Side-chain swaps in a minibinder against a DUF2188 domain-containing protein

The target was a DUF2188 domain-containing protein, or possibly one domain of it. Its binding site lay across several β-strands and the neighbouring loops, mixing charged, polar and nonpolar side chains.

Target sequence: MAAKQTVYHVTPSGERAADAGVKWQVEGREGRRLLHEPHRTQKDAIDSARDRAKEHTPAQVVVHARDGHIRTAYAYGDASAGSPDNRGRKAGGGGLF

Starting binder, 63 residues: QHLTYAEFLRKYAGRSYRDSYRGYRRELQRAIARGDSEEQIEQILDAMDAMTRQYLEAARRAA

The two are predicted to dock like this:
């Protein structure tokens, strides 16, 4: 029986929150509880999501770009996620030439 | 109009994932508002996770 992994998403906020300076958020679940955690910056949201993921292994953090692609992902414990870096540095993986 | 290969993937593949993710988020919010069971809500969350995993796998192969 495959174990379910906790997945945290770092996503842009809705227009109203963004206008108020709260431009990012952590969405996800912890057990049966839904999580919505607003943050002013992407860095703050990423930092918080990574801290939560470390406490709830196996877990993944998926960082969304503003244009909707997955910018990067982190894996903690036995979770199978991509490297936390550099998806955008190869011609096939990102917004480079 | 010219796009690099990387720009093409980001523009089209990323947009498809965002639209799908947003669709599941709307479904989730509607299910919560209806008072759907925890099992029904969990099914939506499981589908979101599965779609995300498939996208990450595809992006990894394209890199």
């Amino acid at each position: 029986m495959a174990a379910k992994q906790t997945v945290y998403h770092v996503t842009p906020s809705g227009e109203r929150a963004a206008d108020a300076g709260v431009k990012w958020q952590v969405e996800g679940r912890e057990g049966r509880r839904l999580l919505h955690e607003p943050h002013r910056t992407q860095k703050d949201a990423i930092d918080s999501a990574r801290d939560r993921a470390k406490e709830h292994t196996p877990a993944q953090v998926v960082v969304h770009a503003r244009d909707g692609h997955i910018r990067t992902a982190y894996a903690y414990g036995d979770a199978s996620a991509g490297s936390p870096d550099n998806r955008g540095r190869k011609a096939g993986g990102g917004g480079l030439f | 109009q010219h796009l690099t290969y990387a720009e093409f993937l980001r523009k089209y593949a990323g947009r498809s994932y965002r639209d799908s993710y947003r669709g599941y988020r709307r479904e989730l919010q509607r299910a919560i508002a209806r008072g759907d069971s925890e099992e029904q809500i969990e099914q939506i969350l499981d589908a979101m996770d599965a779609m995300t995993r498939q996208y990450l796998e595809a992006a990894r192969r394209a890199a």

Two binder helices formed the starting interface. The first met target residues including Glu27, His64 and Asp67, the second paired acidic side chains with target Lys4, Arg29 and Arg32, and both touched target His9 and Ile70. All structures and changes in binding were computed predictions, not laboratory measurements. Each variant was made by swapping binder residues in the running best, initially the starting design, and was compared with it.

1. The first variant changed arginine 10 to lysine and tyrosine 21 to arginine. Arg10 had formed a salt bridge with target Asp67, while Tyr21 had rested against target His9, Thr11 and His64 and hydrogen-bonded to Glu27. The variant was predicted to bind more weakly. It could not be placed reliably on the target, so loss of the aromatic ring was only a plausible cause.

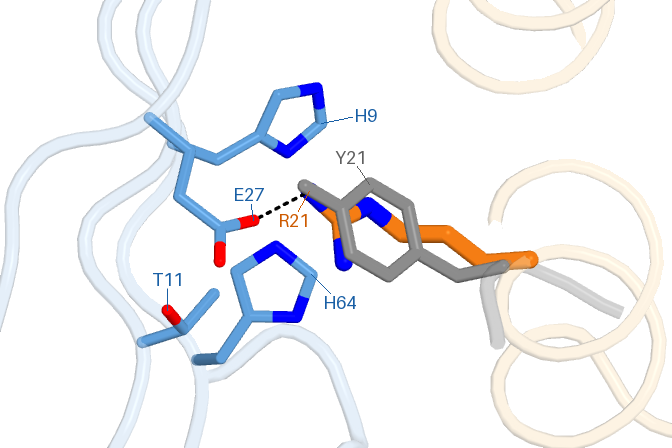
Tyrosine 21 to arginine, with the old side chain in gray, the new one in orange, and target His9, Thr11, Glu27 and His64 in blue. Each close-up shows one of several predicted models, with close polar atoms joined by dashes; the text counts only contacts that most of the models share.

2. Arginine 25 to lysine was combined with alanine 59 to glycine. Arg25 had formed a salt bridge with target Glu27, and Ala59 had no stable contact. Predicted affinity was essentially unchanged, and neither swap was kept. Lys25 preserved the bridge in a shifted pose, suggesting that either positive side chain could serve.

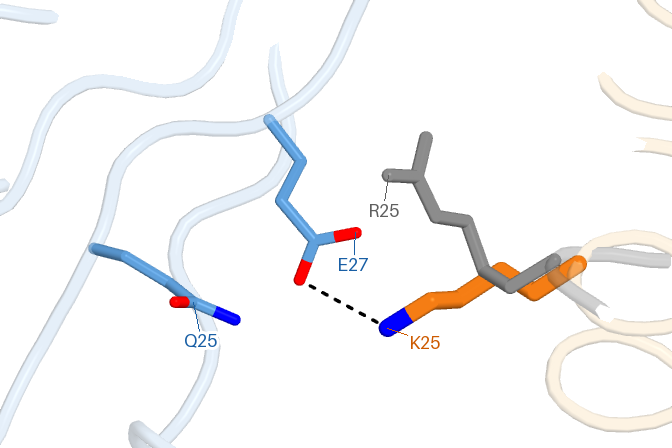
Arginine 25 to lysine, beside target Gln25 and Glu27.

3. The swap of serine 20 to asparagine altered a first-helix residue with no lasting target contact. The predicted effect was neutral, and serine was retained. Although the binder shifted and its Tyr55 met target Phe97, Asn20 found no partner, which probably explained the tolerance.

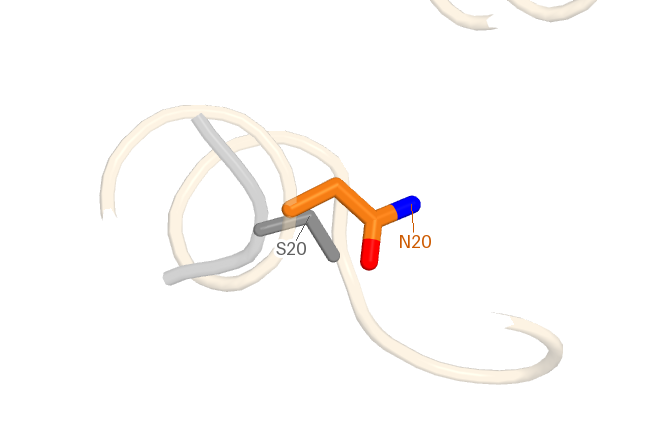
Serine 20 to asparagine, with no target residue near enough to be drawn.

4. On the second helix, aspartate 46 to tyrosine accompanied threonine 52 to leucine. Asp46 had formed salt bridges with target Lys4 and Arg29, and Thr52 had touched target His9. Predicted affinity was lower. No dependable pose emerged. Removing an acid from two basic partners was a likely cost, though the larger leucine may also have contributed.

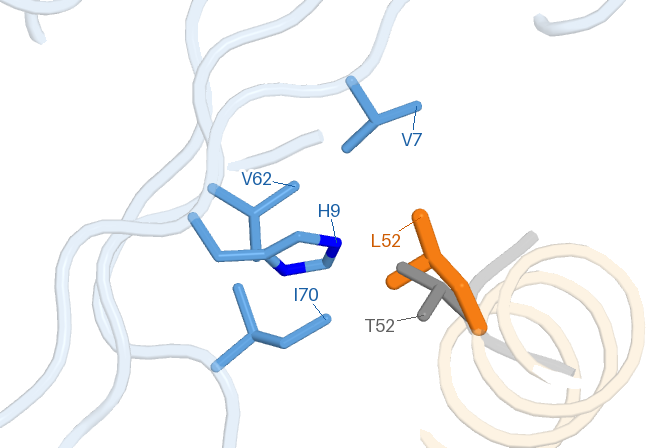
Threonine 52 to leucine, among target Val7, His9, Val62 and Ile70.

5. This variant changed glycine 14 to leucine and tyrosine 17 to threonine. Gly14 had no regular partner, whereas Tyr17 had lain against target His64 and Ile70. The predicted effect was strongly negative. The new contacts were uncertain, but a short threonine seemed unlikely to cover the same surface as the ring. The leucine's share could not be separated.

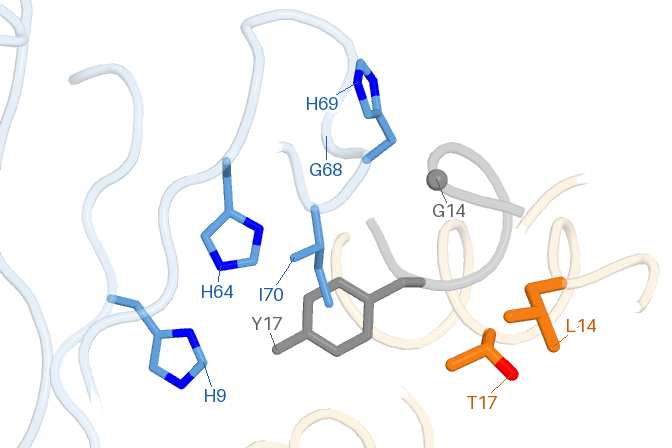
Tyrosine 17 to threonine and glycine 14 to leucine, near target His64, His69 and Ile70.

6. Glycine 14 to tyrosine was paired with leucine 45 to asparagine. Of the old residues, only Leu45 had steadily touched the target, at Arg29 and Leu34. The pair was predicted to bind more weakly. The binder's placement was unresolved, although a polar amide may have been a poor substitute for leucine's nonpolar packing.

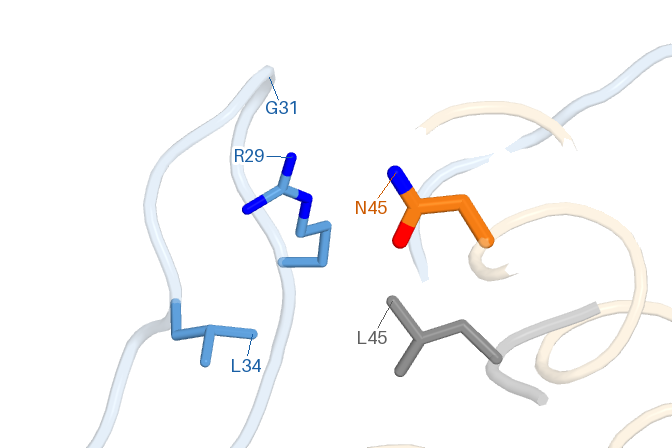
Leucine 45 to asparagine, beside target Arg29, Gly31 and Leu34.

7. Glycine 14 to alanine added a methyl group where the first helix had made no stable contact. Predicted affinity stayed about level, and the swap was not carried forward. Ala14 touched target His69 in a shifted pose, apparently too small an addition to matter.

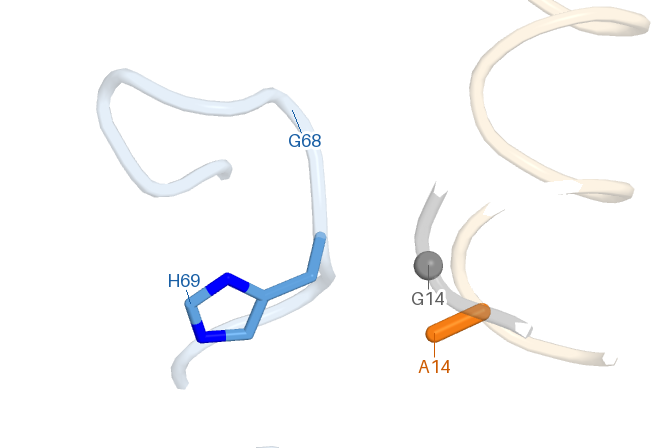
Glycine 14 to alanine, near target Gly68 and His69.

8. Tyrosine 55 to leucine and alanine 59 to tyrosine were introduced late in the second helix. Tyr55 had leaned on target Ile70, while Ala59 had no consistent partner. The predicted effect was negative. Without a trustworthy pose, it could only be inferred that a ring one turn along did not replace the original.

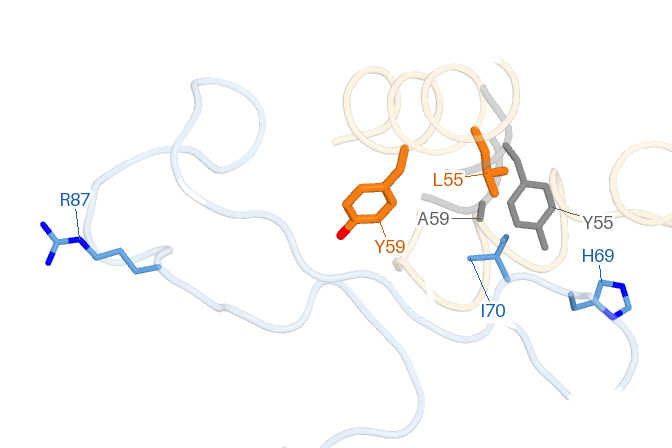
Tyrosine 55 to leucine and alanine 59 to tyrosine, with target His69, Ile70 and Arg87.

9. Glutamate 38 to tyrosine came with alanine 63 to valine. Glu38 had formed a salt bridge with target Arg32, and the terminal Ala63 had no lasting contact. The variant was predicted to bind about as tightly and was set aside. The pose shifted and Tyr38 lay against the same arginine, so packing may have offset the lost charge pair.

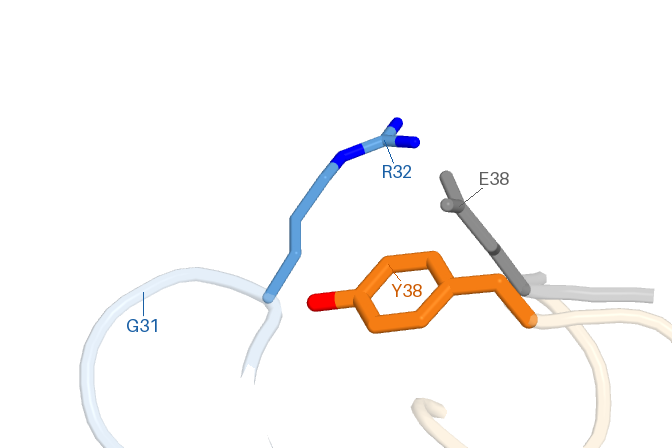
Glutamate 38 to tyrosine, beside target Gly31 and Arg32.

10. Glutamate 7 to arginine and alanine 62 to arginine changed two residues that had not steadily engaged the target. Predicted affinity was much the same, leaving the starting design as the running best. Neither arginine gained a stable partner despite a shift in pose, suggesting that unpaired positive charge offered little.

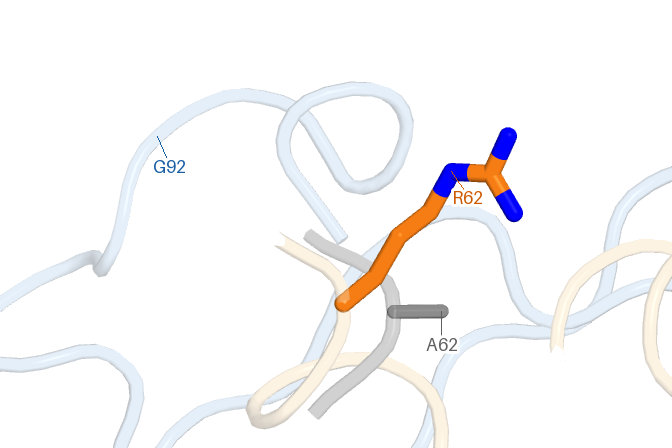
Alanine 62 to arginine, near target Gly92.

11. Arginine 53 to leucine replaced a second-helix residue with no stable target contact. The variant was predicted to bind far more tightly and became the running best. Leu53 settled against target Gln5, Val7 and Gln60, where a compact nonpolar side chain probably fitted better than a long, charged one. As the pose shifted, binder Leu45 gained a backbone hydrogen bond with target Arg29, binder Arg60 hydrogen-bonded to target Gln60, and binder Tyr55 reached target Phe97. Binder Leu56 left target Ile70.

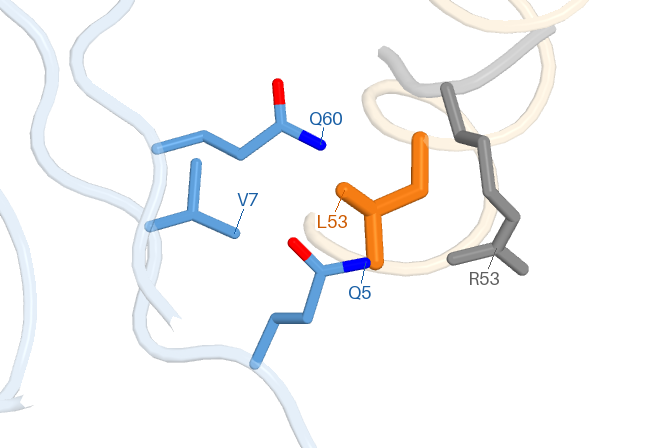
Arginine 53 to leucine, with target Gln5, Val7 and Gln60.

12. Phenylalanine 8 to arginine was combined with leucine 56 to isoleucine. Phe8 had no regular target partner, while Leu56 had come to rest on target Ala73 and Phe97. Predicted affinity was higher, and both swaps entered the running best. Ile56 met target Val62 and Ala73, whereas Arg8 stayed unengaged. A better fit of the branched isoleucine against the strands was plausible, but neither swap was tested alone.

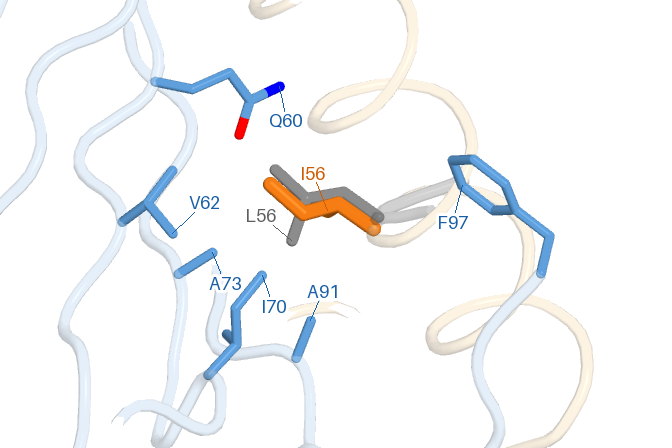
Leucine 56 to isoleucine, among target Val62, Ile70, Ala73 and Phe97.

13. This variant changed tyrosine 21 to arginine and leucine 53 to asparagine. Tyr21 had contacted target His9, Thr11, Glu27 and His64, and Leu53 had covered target Gln5, Val7 and Gln60. Predicted affinity was far lower. In a shifted pose, Arg21 still touched both histidines and formed a salt bridge with target Glu27, while Asn53 made only a hydrogen bond to target Gln60. These polar contacts apparently could not repay the lost packing.

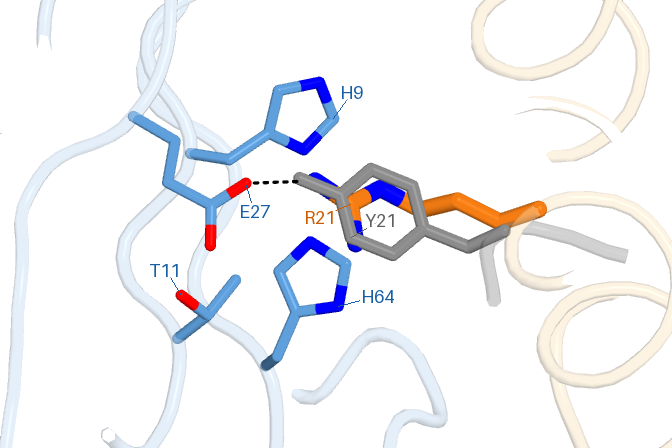
Tyrosine 21 to arginine, beside target His9, Thr11, Glu27 and His64.

14. Glutamate 42 to glutamine accompanied threonine 52 to asparagine. Glu42 had formed a salt bridge with target Lys4, and Thr52 had sat against target His9 and Val62. The predicted effect was large and negative. The binder adopted a different pose, with Gln42 only grazing target Lys4 and Asn52 touching target Val7 and hydrogen-bonding to His9. The missing charge, the loss of threonine's methyl group, or both could have been responsible.

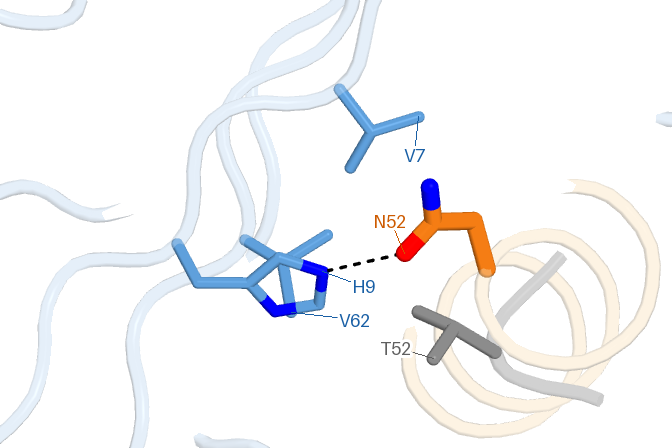
Threonine 52 to asparagine, with target Val7, His9 and Val62.

15. Tyrosine 55 to arginine was paired with alanine 59 to glutamate. Tyr55 had rested on target Ile70 and Phe97, and Ala59 had brushed target Gly92. The variant was predicted to bind more weakly. Arg55 scarcely reached target Ile70, and Glu59 had no stable partner. Together with variant 8, this suggested that the nonpolar patch preferred a ring at binder position 55, although position 59 changed both times.

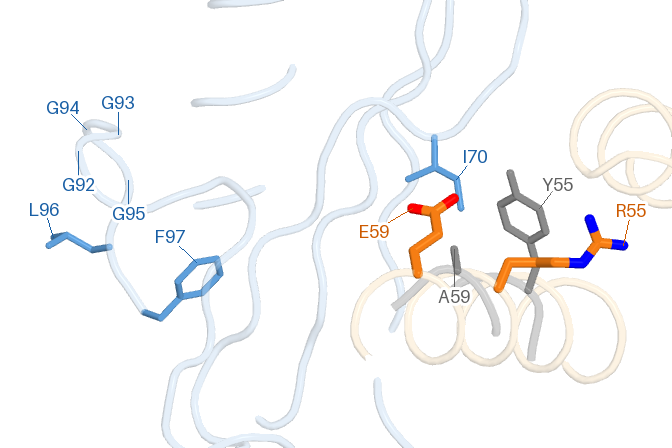
Tyrosine 55 to arginine and alanine 59 to glutamate, near target Ile70, Gly92 and Phe97.

16. Glycine 14 to arginine came with aspartate 49 to asparagine. Gly14 had no lasting contact, while Asp49 had touched target Val7 and formed a salt bridge with Arg29. The predicted effect was positive, and this variant became the running best. Arg14 lay against target Phe97 and hydrogen-bonded to the backbone of target Gly95 and Phe97, perhaps securing the target's tail. Asn49 still touched target Val7 but traded the bridge for a hydrogen bond to target His9, so either swap may have helped. Elsewhere, binder Arg18 gained a salt bridge with target Asp67, and binder Tyr21 lost target His9, Thr11 and Glu27 while meeting Gly68.

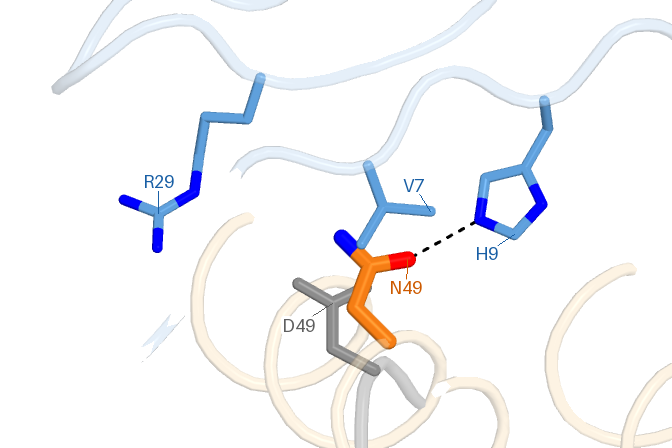
Aspartate 49 to asparagine, among target Val7, His9 and Arg29.

17. Arginine 14 to phenylalanine replaced the side chain that had hydrogen-bonded to target Gly95 and Phe97. The variant was predicted to bind much more weakly. Phe14 lay against target Gly68 and His69 instead, while binder Tyr17 lost target His64 and binder Arg18 lost target Asp67. This single swap suggested that arginine's reach and hydrogen-bond donors mattered more than bulk, consistent with the earlier variants carrying leucine or tyrosine here.

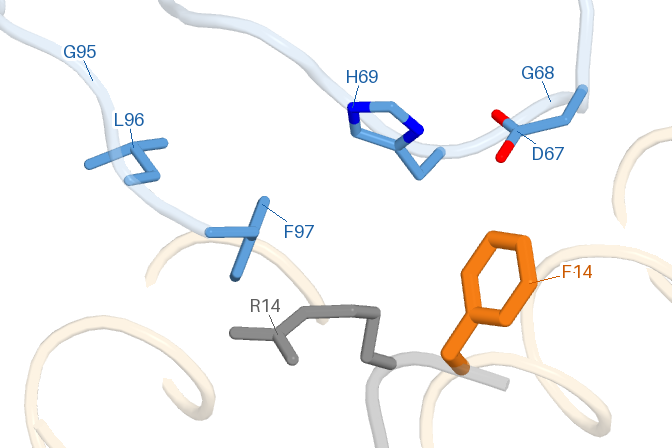
Arginine 14 to phenylalanine, with target Gly68, His69, Gly95 and Phe97.

18. Arginine 10 to leucine was combined with asparagine 49 to phenylalanine. Arg10 had only skimmed target Gly95, whereas Asn49 had touched target Val7 and hydrogen-bonded to His9. Predicted affinity was much lower. No reliable complex was obtained, leaving the cause open, but a bulky ring unable to make that hydrogen bond may have crowded the strands.

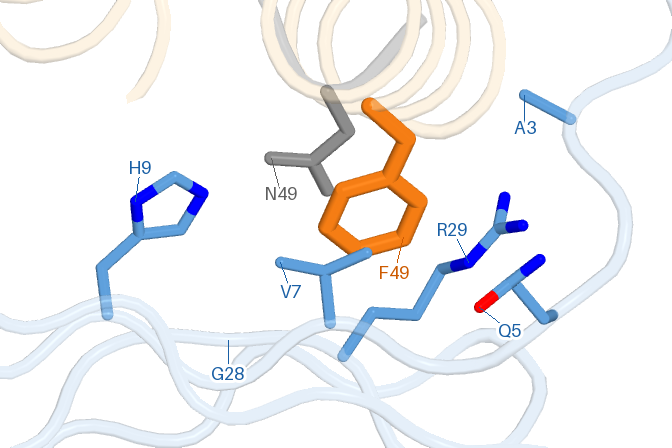
Asparagine 49 to phenylalanine, near target Gln5, Val7, His9 and Arg29.

The overall best design was variant 16, which had a confidently modelled interface and was predicted to bind far more tightly than the start. It carried phenylalanine 8 to arginine, glycine 14 to arginine, aspartate 49 to asparagine, arginine 53 to leucine and leucine 56 to isoleucine.

Final sequence: QHLTYAERLRKYARRSYRDSYRGYRRELQRAIARGDSEEQIEQILDAMNAMTLQYIEAARRAA

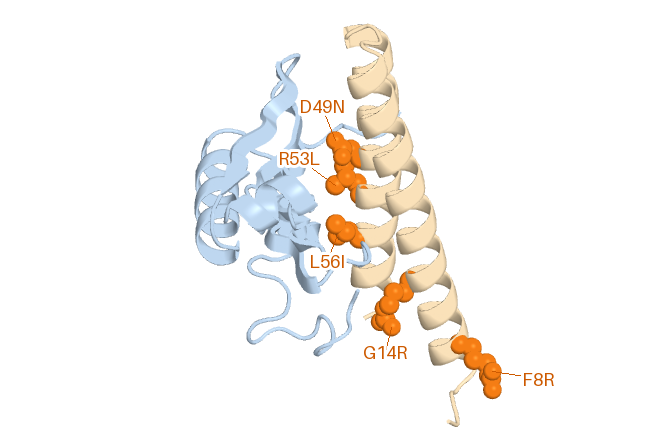
The final complex, with the target in pale blue, the binder in pale orange and side chains differing from the start as orange spheres.

The predictions favored compact side chains against the target's strands. The clearest case was binder Leu53, against target Gln5, Val7 and Gln60. Paired swaps gave less direct support to binder Ile56 and Thr52 near target Val62, binder Asn49 at target His9, and binder Leu45 along target Arg29. They also favored keeping tyrosines at binder positions 17, 21 and 55, which together covered target His64, Ile70 and Phe97.

Around this core, the predictions favored charges with specific partners: arginine at binder position 14 for the backbone of the target's tail, arginine or lysine at 25 for target Glu27, and probably an acid at 46 for target Lys4 and Arg29. Added charge without a partner brought no predicted gain in variant 10. The predictions argued against phenylalanine at binder position 14 and, with the uncertainty of paired swaps, against bulky rings at 46 or 49, asparagine at 45, 52 or 53, and removal of the interface tyrosines.